Designing a minibinder against TsaE

How can a small protein cover oily side chains that lie among charged ones, while also satisfying the backbone of an exposed strand? That is the problem at this site on TsaE, a tRNA threonylcarbamoyladenosine biosynthesis protein from Eubacteriales. Every structure and effect described here rests on computer prediction rather than measurement.

Target sequence: MPKEIIKIKTHSEKETFELGRKFSQDLQAGDTISLEGDLGTGKTALTKGIAVGLGISKPITSPTFTLVNSYTGKWILNHFDVYRVNEADELLEIGWEEYFNDDTICIIEWGDRILDILPENTIHIRLERDDKETDSRIIFIERQVIKC

Starting binder, 93 residues: SEAEEREREALERLNEVLEELRRERGASFGFLFYIRFLLGGVISELTADEAEEAARALFFKYGNVVEYEFDMGDLDEIRRRIREALREYRRAQ

Folding the sequences together gives this model.
């Protein structure tokens, strides 16, 4: 399947948040997003931006210990953190697929830990630090080419 | 205000053109995100007619690429890319 890649440089947490807010304008119900990158690269800031763009006013926090938090906006946002998941089968056993449906957006922090059970059309967002600019991030957005 | 109304009209025209490109010209998700991002950054500087021409010019130049790159904090670079696309588009018309 052909893929598209968008590479974005941000210079602050505020810009990473704004990227998320703008990115939300191009999401569709049923989309899944895998956020990939080390601690402190801005996955939660990007998630907060997306949530605001979807009309969610509640505070967003990573559900590192609860696995998933759900929020209501333009669509339901299911925010997962799978950092503590040892095997993808753990998610299948608890029926996590129930969170993926026609009226939801799913955002999965550390989604690269469970690549084999992610939907084929998952949007992969990887965040990296810039060694020369400590507040800067390099963000890659990759998905299948979709001719709308 | 007059400025607020002009910006609203430019945004409305931009969205209309982007929907046309999506439905009728097969514009990809990556292109639509890229153009919305670029033109959104400078939309307050554009009339509705300018926003439409800019969107069509950017599609002419970038509509078939699959790799996009930009720096969020560099408005001068955004303006430069729009000007280059407009120049090329106008020459091809």
């Amino acid at each position: 399947m052909p893929k598209e890649i968008i590479k974005i440089k941000t210079h602050s947490e505020k810009e990473t948040f704004e990227l998320g807010r703008k990115f939300s304008q191009d999401l569709q119900a049923g989309d899944t997003i895998s956020l990939e990158g080390d601690l402190g690269t801005g996955k939660t800031a990007l998630t907060k931006g997306i949530a605001v763009g979807l009309g969610i006013s509640k505070p967003i926090t990573s559900p590192t210990f609860t696995l998933v938090n759900s929020y209501t906006g333009k669509w339901i946002l299911n925010h997962f953190d799978v950092y503590r998941v040892n095997e993808a089968d753990e998610l299948l056993e608890i029926g996590w697929e129930e969170y993926f449906n026609d009226d939801t957006i799913c955002i999965i922090e550390w989604g690269d830990r469970i690549l084999d059970i992610l939907p084929e059309n998952t949007i992969h967002i990887r965040l990296e630090r810039d060694d020369k600019e400590t507040d800067s991030r390099i963000i890659f957005i990759e998905r299948q080419v979709i001719k709308c | 205000s007059e400025a607020e109304e002009r910006e609203r009209e430019a945004l409305e025209r931009l969205n209309e053109v982007l929907e046309e490109l999506r439905r009728e010209r097969g514009a990809s998700f990556g292109f639509l995100f890229y153009i919305r991002f670029l033109l959104g950054g400078v939309i307050s500087e554009l009339t509705a007619d300018e926003a439409e021409e800019a969107a069509r010019a950017l599609f002419f130049k970038y509509g078939n690429v699959v790799e996009y790159e930009f720096d969020m904090g560099d408005l001068d670079e955004i303006r430069r890319r729009i000007r280059e696309a407009l120049r090329e588009y106008r020459r091809a018309q």

Each trial alters the template, the best design so far, and is compared with it. Swaps are always in the binder.

Trial 1. Phe29, in helix 2, lies against the target's Phe23, Asp26 and Arg143 and shares a backbone hydrogen bond with its Ile146. What does F29D do? Prediction: The modelled interface holds level, and the template stays. Of those partners, Asp29 keeps only Arg143, so the contacts do not explain the tolerance.

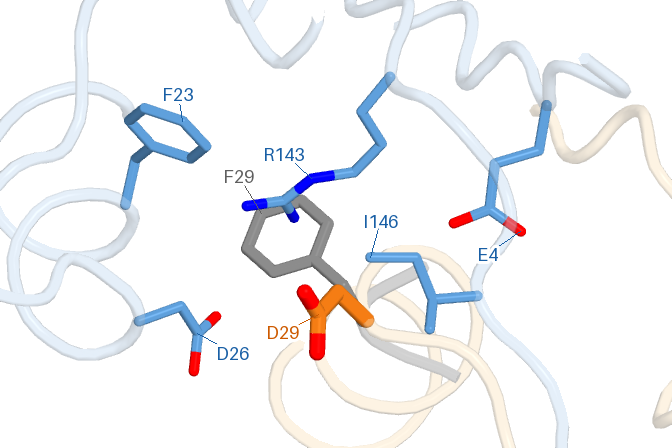
F29D near target Phe23, Asp26 and Arg143, with the old side chain gray, the new one orange and target residues blue. Here and below, any dashes link polar atoms that lie close in one sampled model; the description keeps to bonds found in a majority of the models.

Trial 2. Arg23 in helix 1 has no lasting target contact, and Glu67 on the binder's strand grazes target Ile5. What follows from R23M with E67K? Prediction: Little changes, and neither swap is kept. Lys67 rests on Ile5, apparently adding little, while Met23 finds no steady partner.

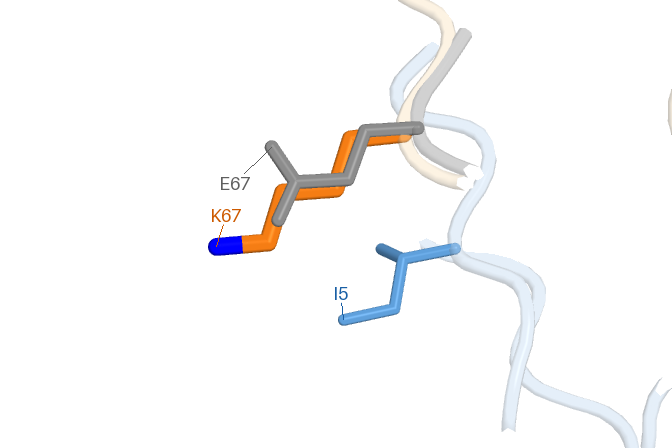
E67K beside target Ile5.

Trial 3. Met72, in the loop after the binder's strand, nestles among target Ile8, Thr10, Glu15, Glu18 and Leu19. How does M72T fare? Prediction: It is a predicted loss. Thr72 retains a backbone bond to target Lys9 and adds hydrogen bonds to that backbone and Glu15, but these probably cannot replace methionine's nonpolar packing.

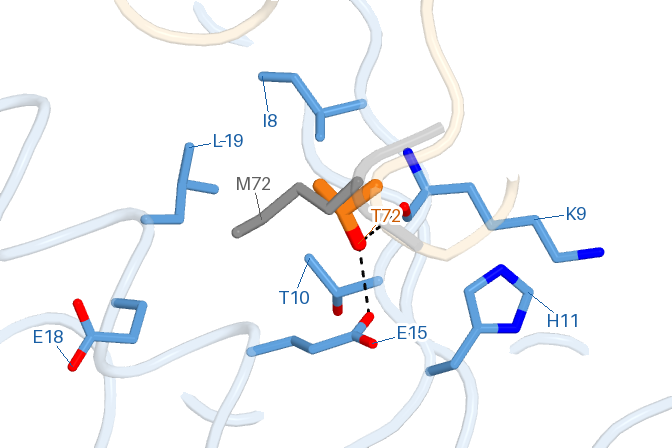
M72T among target Ile8, Lys9, Glu15 and Leu19.

Trial 4. Gly40 in helix 2 has no consistent partner on the target. What happens with G40E? Prediction: The modelled interface improves, and the swap joins the template. Glu40 forms a salt bridge with target Lys22, a likely source of the benefit. Binder Phe29 and Arg36 also gain hydrogen bonds to target Glu4 and Gln25, respectively.

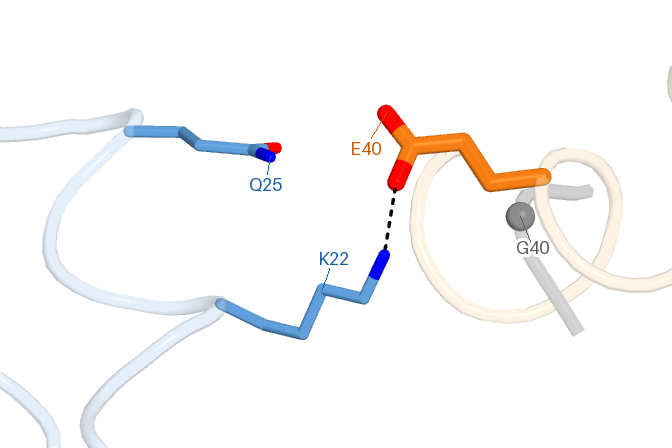
G40E with target Lys22 and Gln25.

Trial 5. Phe33 in helix 2 touches target Ile6, Leu19, Lys22 and Phe23, while Phe70 on the strand covers target Ile6 and Ile8. What do F33L and F70V do together? Prediction: They bring a predicted gain, and both are carried forward. Leu33 meets target Ile6, Phe23, Asp26 and Ile141. Val70 keeps only its backbone bonds to target Lys7 and Lys9, and binder Glu40 loses its Lys22 bridge. Smaller side chains may let the surfaces settle together, though neither swap can be credited alone.

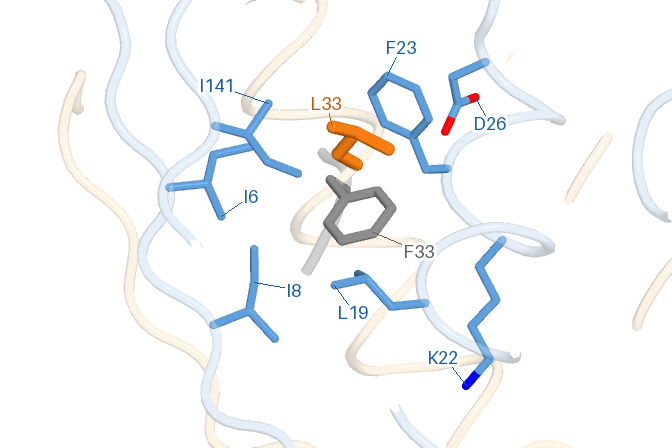
F33L among target Ile6, Phe23, Asp26 and Ile141.

Trial 6. Gly41 in helix 2 just brushes target Lys22, and Val70 pairs with the target's strand. How does the design respond to G41E plus V70Q? Prediction: The modelled interface deteriorates. Glu41 forms a salt bridge with Lys22 and Gln70 preserves the backbone pairing, so the contacts offer no clear cause. Glutamine may be too polar for a place near target Ile8, but either swap could be responsible.

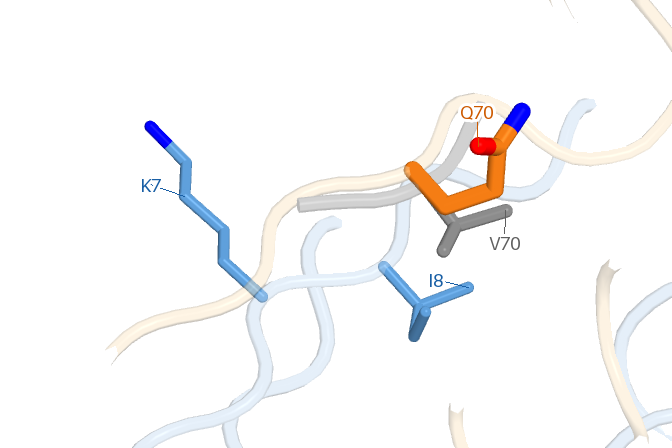
V70Q beside target Lys7 and Ile8.

Trial 7. On the binder's strand, Glu67 only skims target Ile5. Does E67Y matter? Prediction: The result is essentially unchanged, and Glu67 remains. Tyr67 leans on Ile5, as lysine did, suggesting that this contact contributes little.

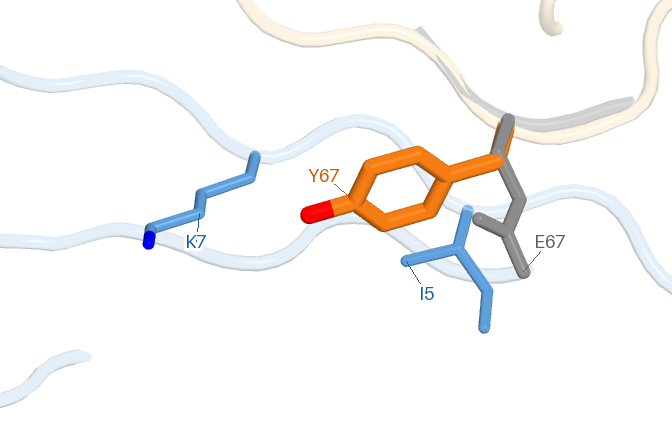
E67Y with target Ile5 and Lys7.

Trial 8. Binder Phe29 now sits against target Phe23, Asp26, Ile123 and Arg143. What comes of F29K? Prediction: A predicted loss follows. Lys29 hydrogen-bonds to target Gln28 but keeps only Arg143 of the old partners, bringing two positive charges together. That repulsion and the lost packing may both count, although the starting design tolerated losing the ring.

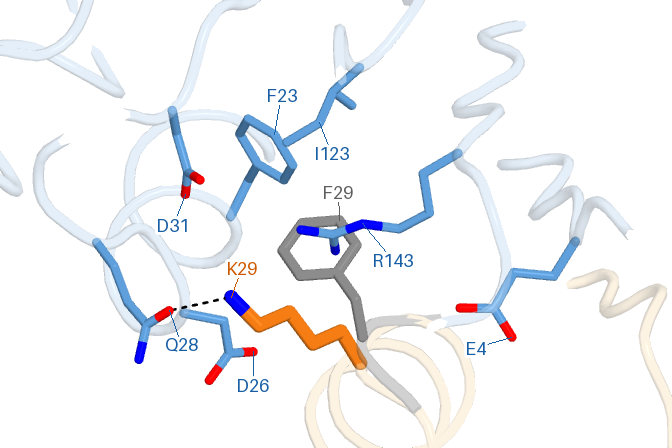
F29K near target Phe23, Gln28, Ile123 and Arg143.

Trial 9. With the same four target residues around Phe29, what about the opposite charge, F29E? Prediction: The modelled interface deteriorates here too. Glu29 touches target Arg143 but lies near the negative Asp26 and leaves Phe23 and Ile123. Since aspartate was neutral in trial 1, the cost may depend on side-chain length or on the changed template.

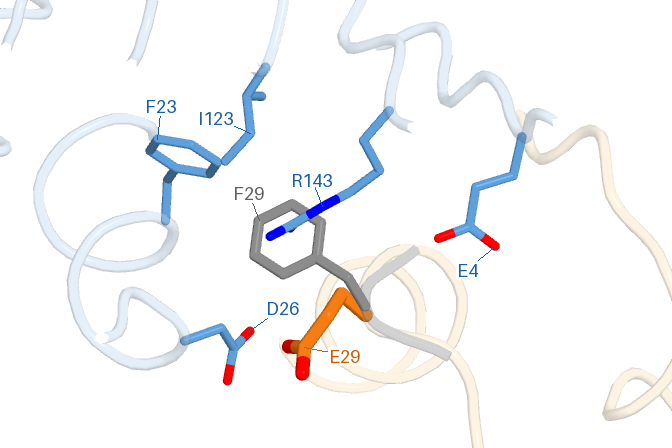
F29E near target Phe23, Asp26 and Arg143.

Trial 10. Binder Glu67 has only a glancing contact with target Ile5. What is the effect of E67N? Prediction: There is no appreciable change, and the template stands. Asn67 touches Ile5 just as lightly, so the charge here seems dispensable.

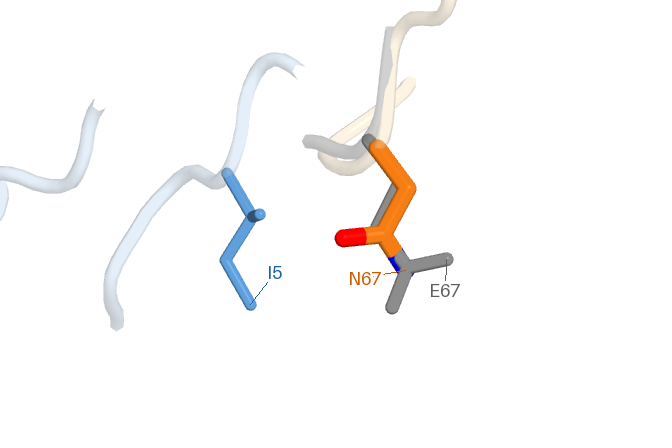
E67N beside target Ile5.

Trial 11. Glu69 on the binder's strand lies along target Lys7, and Met72 contacts target Ile8 and Leu19. How do E69Y and M72E fare? Prediction: Together they give a predicted loss. Tyr69 stays on Lys7, while Glu72 keeps Ile8 and pairs with target Lys22 but gives up Leu19. Losing that nonpolar contact is a plausible cause, in line with M72T, though the two swaps are not separated.

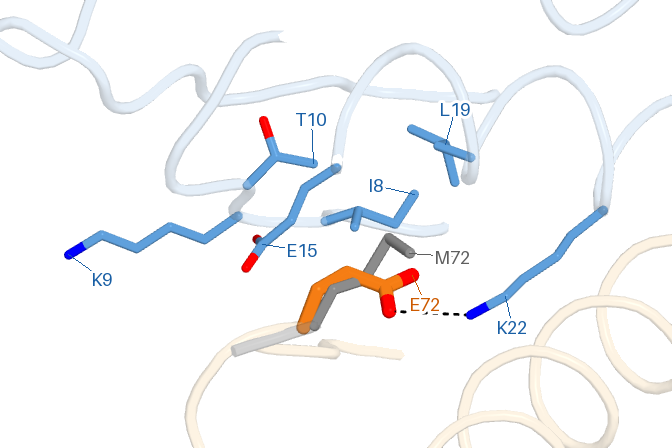
M72E among target Ile8, Leu19 and Lys22.

Trial 12. Binder Leu33 reaches target Ile6, Phe23, Asp26 and Ile141. What does shortening it by L33V do? Prediction: The modelled interface is about as good as before, and Leu33 stays. Val33 misses Ile141, but binder Phe37 and Val70 pick up target Phe23 and Ile8, respectively, perhaps compensating.

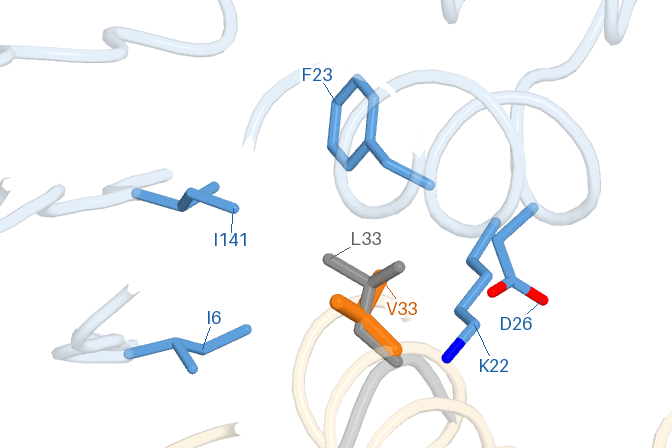
L33V among target Ile6, Phe23, Asp26 and Ile141.

Trial 13. Arg6 in helix 1 has no stable target contact, and Val70 bonds through its backbone to target Lys7 and Lys9. What results from R6E with V70I? Prediction: The pair is neutral and is not retained. Contacts are unchanged at both positions, and isoleucine, branched like valine, probably suits the strand similarly.

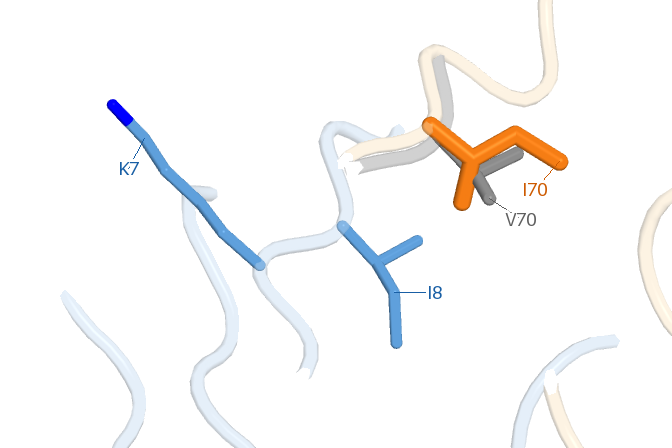
V70I beside target Lys7 and Ile8.

Trial 14. From the binder's loop, Met72 rests on target Ile8 and Leu19. What happens with M72R? Prediction: The modelled interface deteriorates sharply. Arg72 keeps the backbone bond to target Lys9 but loses both packing partners, and binder Glu40 loses a salt bridge to target Arg21. A large charged group is probably a poor match for this oily spot.

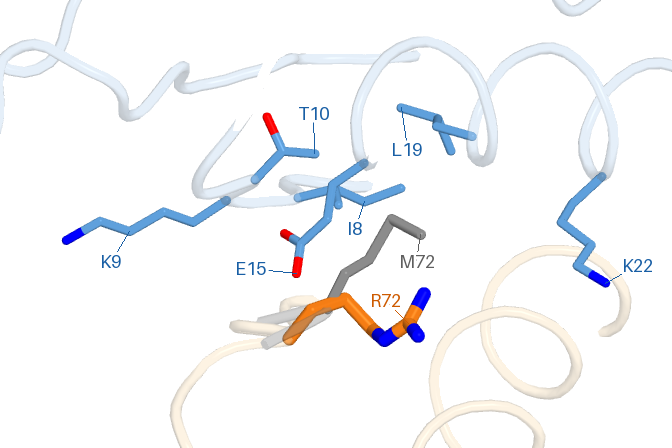
M72R among target Ile8, Lys9, Leu19 and Lys22.

Trial 15. Phe37 in helix 2 presses against target Ile8, Leu19 and Lys22. How does F37W fare? Prediction: The predicted loss is large. Trp37 has the same partners, but binder Leu33 loses target Ile141 and binder Glu40 loses target Arg21. The bigger ring may prop the helix away from the target.

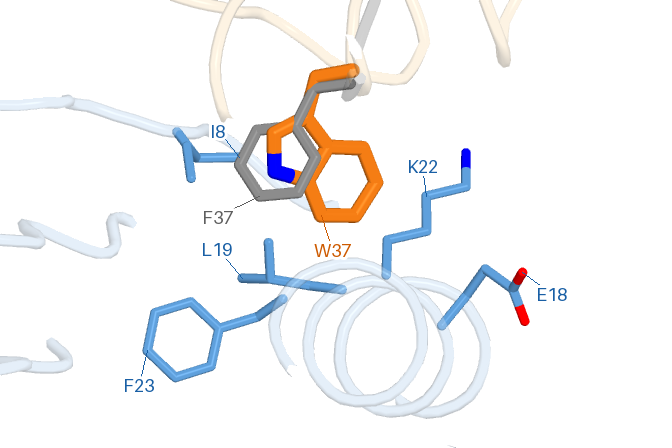
F37W against target Ile8, Leu19 and Lys22.

Trial 16. With binder Phe37 still against target Ile8, Leu19 and Lys22, what does F37I do? Prediction: A large predicted gain makes this the new template. Ile37 keeps Ile8 and Leu19 and releases Lys22. Binder Phe29, Leu32 and Leu33 gain target Leu27, Asp26 and Lys22, respectively, while Phe29 leaves Arg143 and Leu33 leaves Asp26 and Ile141. Taken with F37W, this suggests that a compact side chain seats the helix better.

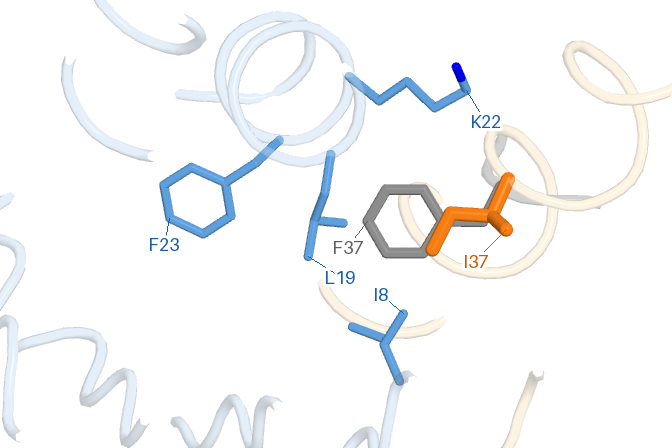
F37I against target Ile8, Leu19 and Lys22.

The best design overall carries F33L, F37I, G40E and F70V. It is a large predicted gain over the start, and its interface is modelled with confidence.

Final sequence: SEAEEREREALERLNEVLEELRRERGASFGFLLYIRILLEGVISELTADEAEEAARALFFKYGNVVEYEVDMGDLDEIRRRIREALREYRRAQ

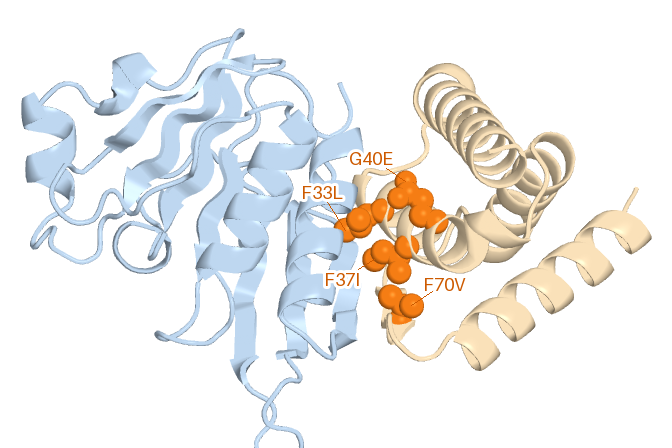
The final complex, with the target pale blue, the binder pale orange and side chains that differ from the start as orange spheres.

The predictions favor a binder that pairs its backbone at positions 66, 68, 70 and 72 with target Ile5, Lys7 and Lys9, and lays a nonpolar helix face alongside. On that helix they favor phenylalanine at 29, leucine or valine at 33 and especially isoleucine at 37, with Glu40 reaching target Arg21 and Lys22. Valine or isoleucine serves at binder position 70, methionine does best among the residues tried at 72, and 67 accepts varied side chains. The choices to avoid are tryptophan at 37, polar or charged residues at 72, and lysine or glutamate at 29. In these models, a new hydrogen bond or salt bridge does not appear to repay lost nonpolar packing.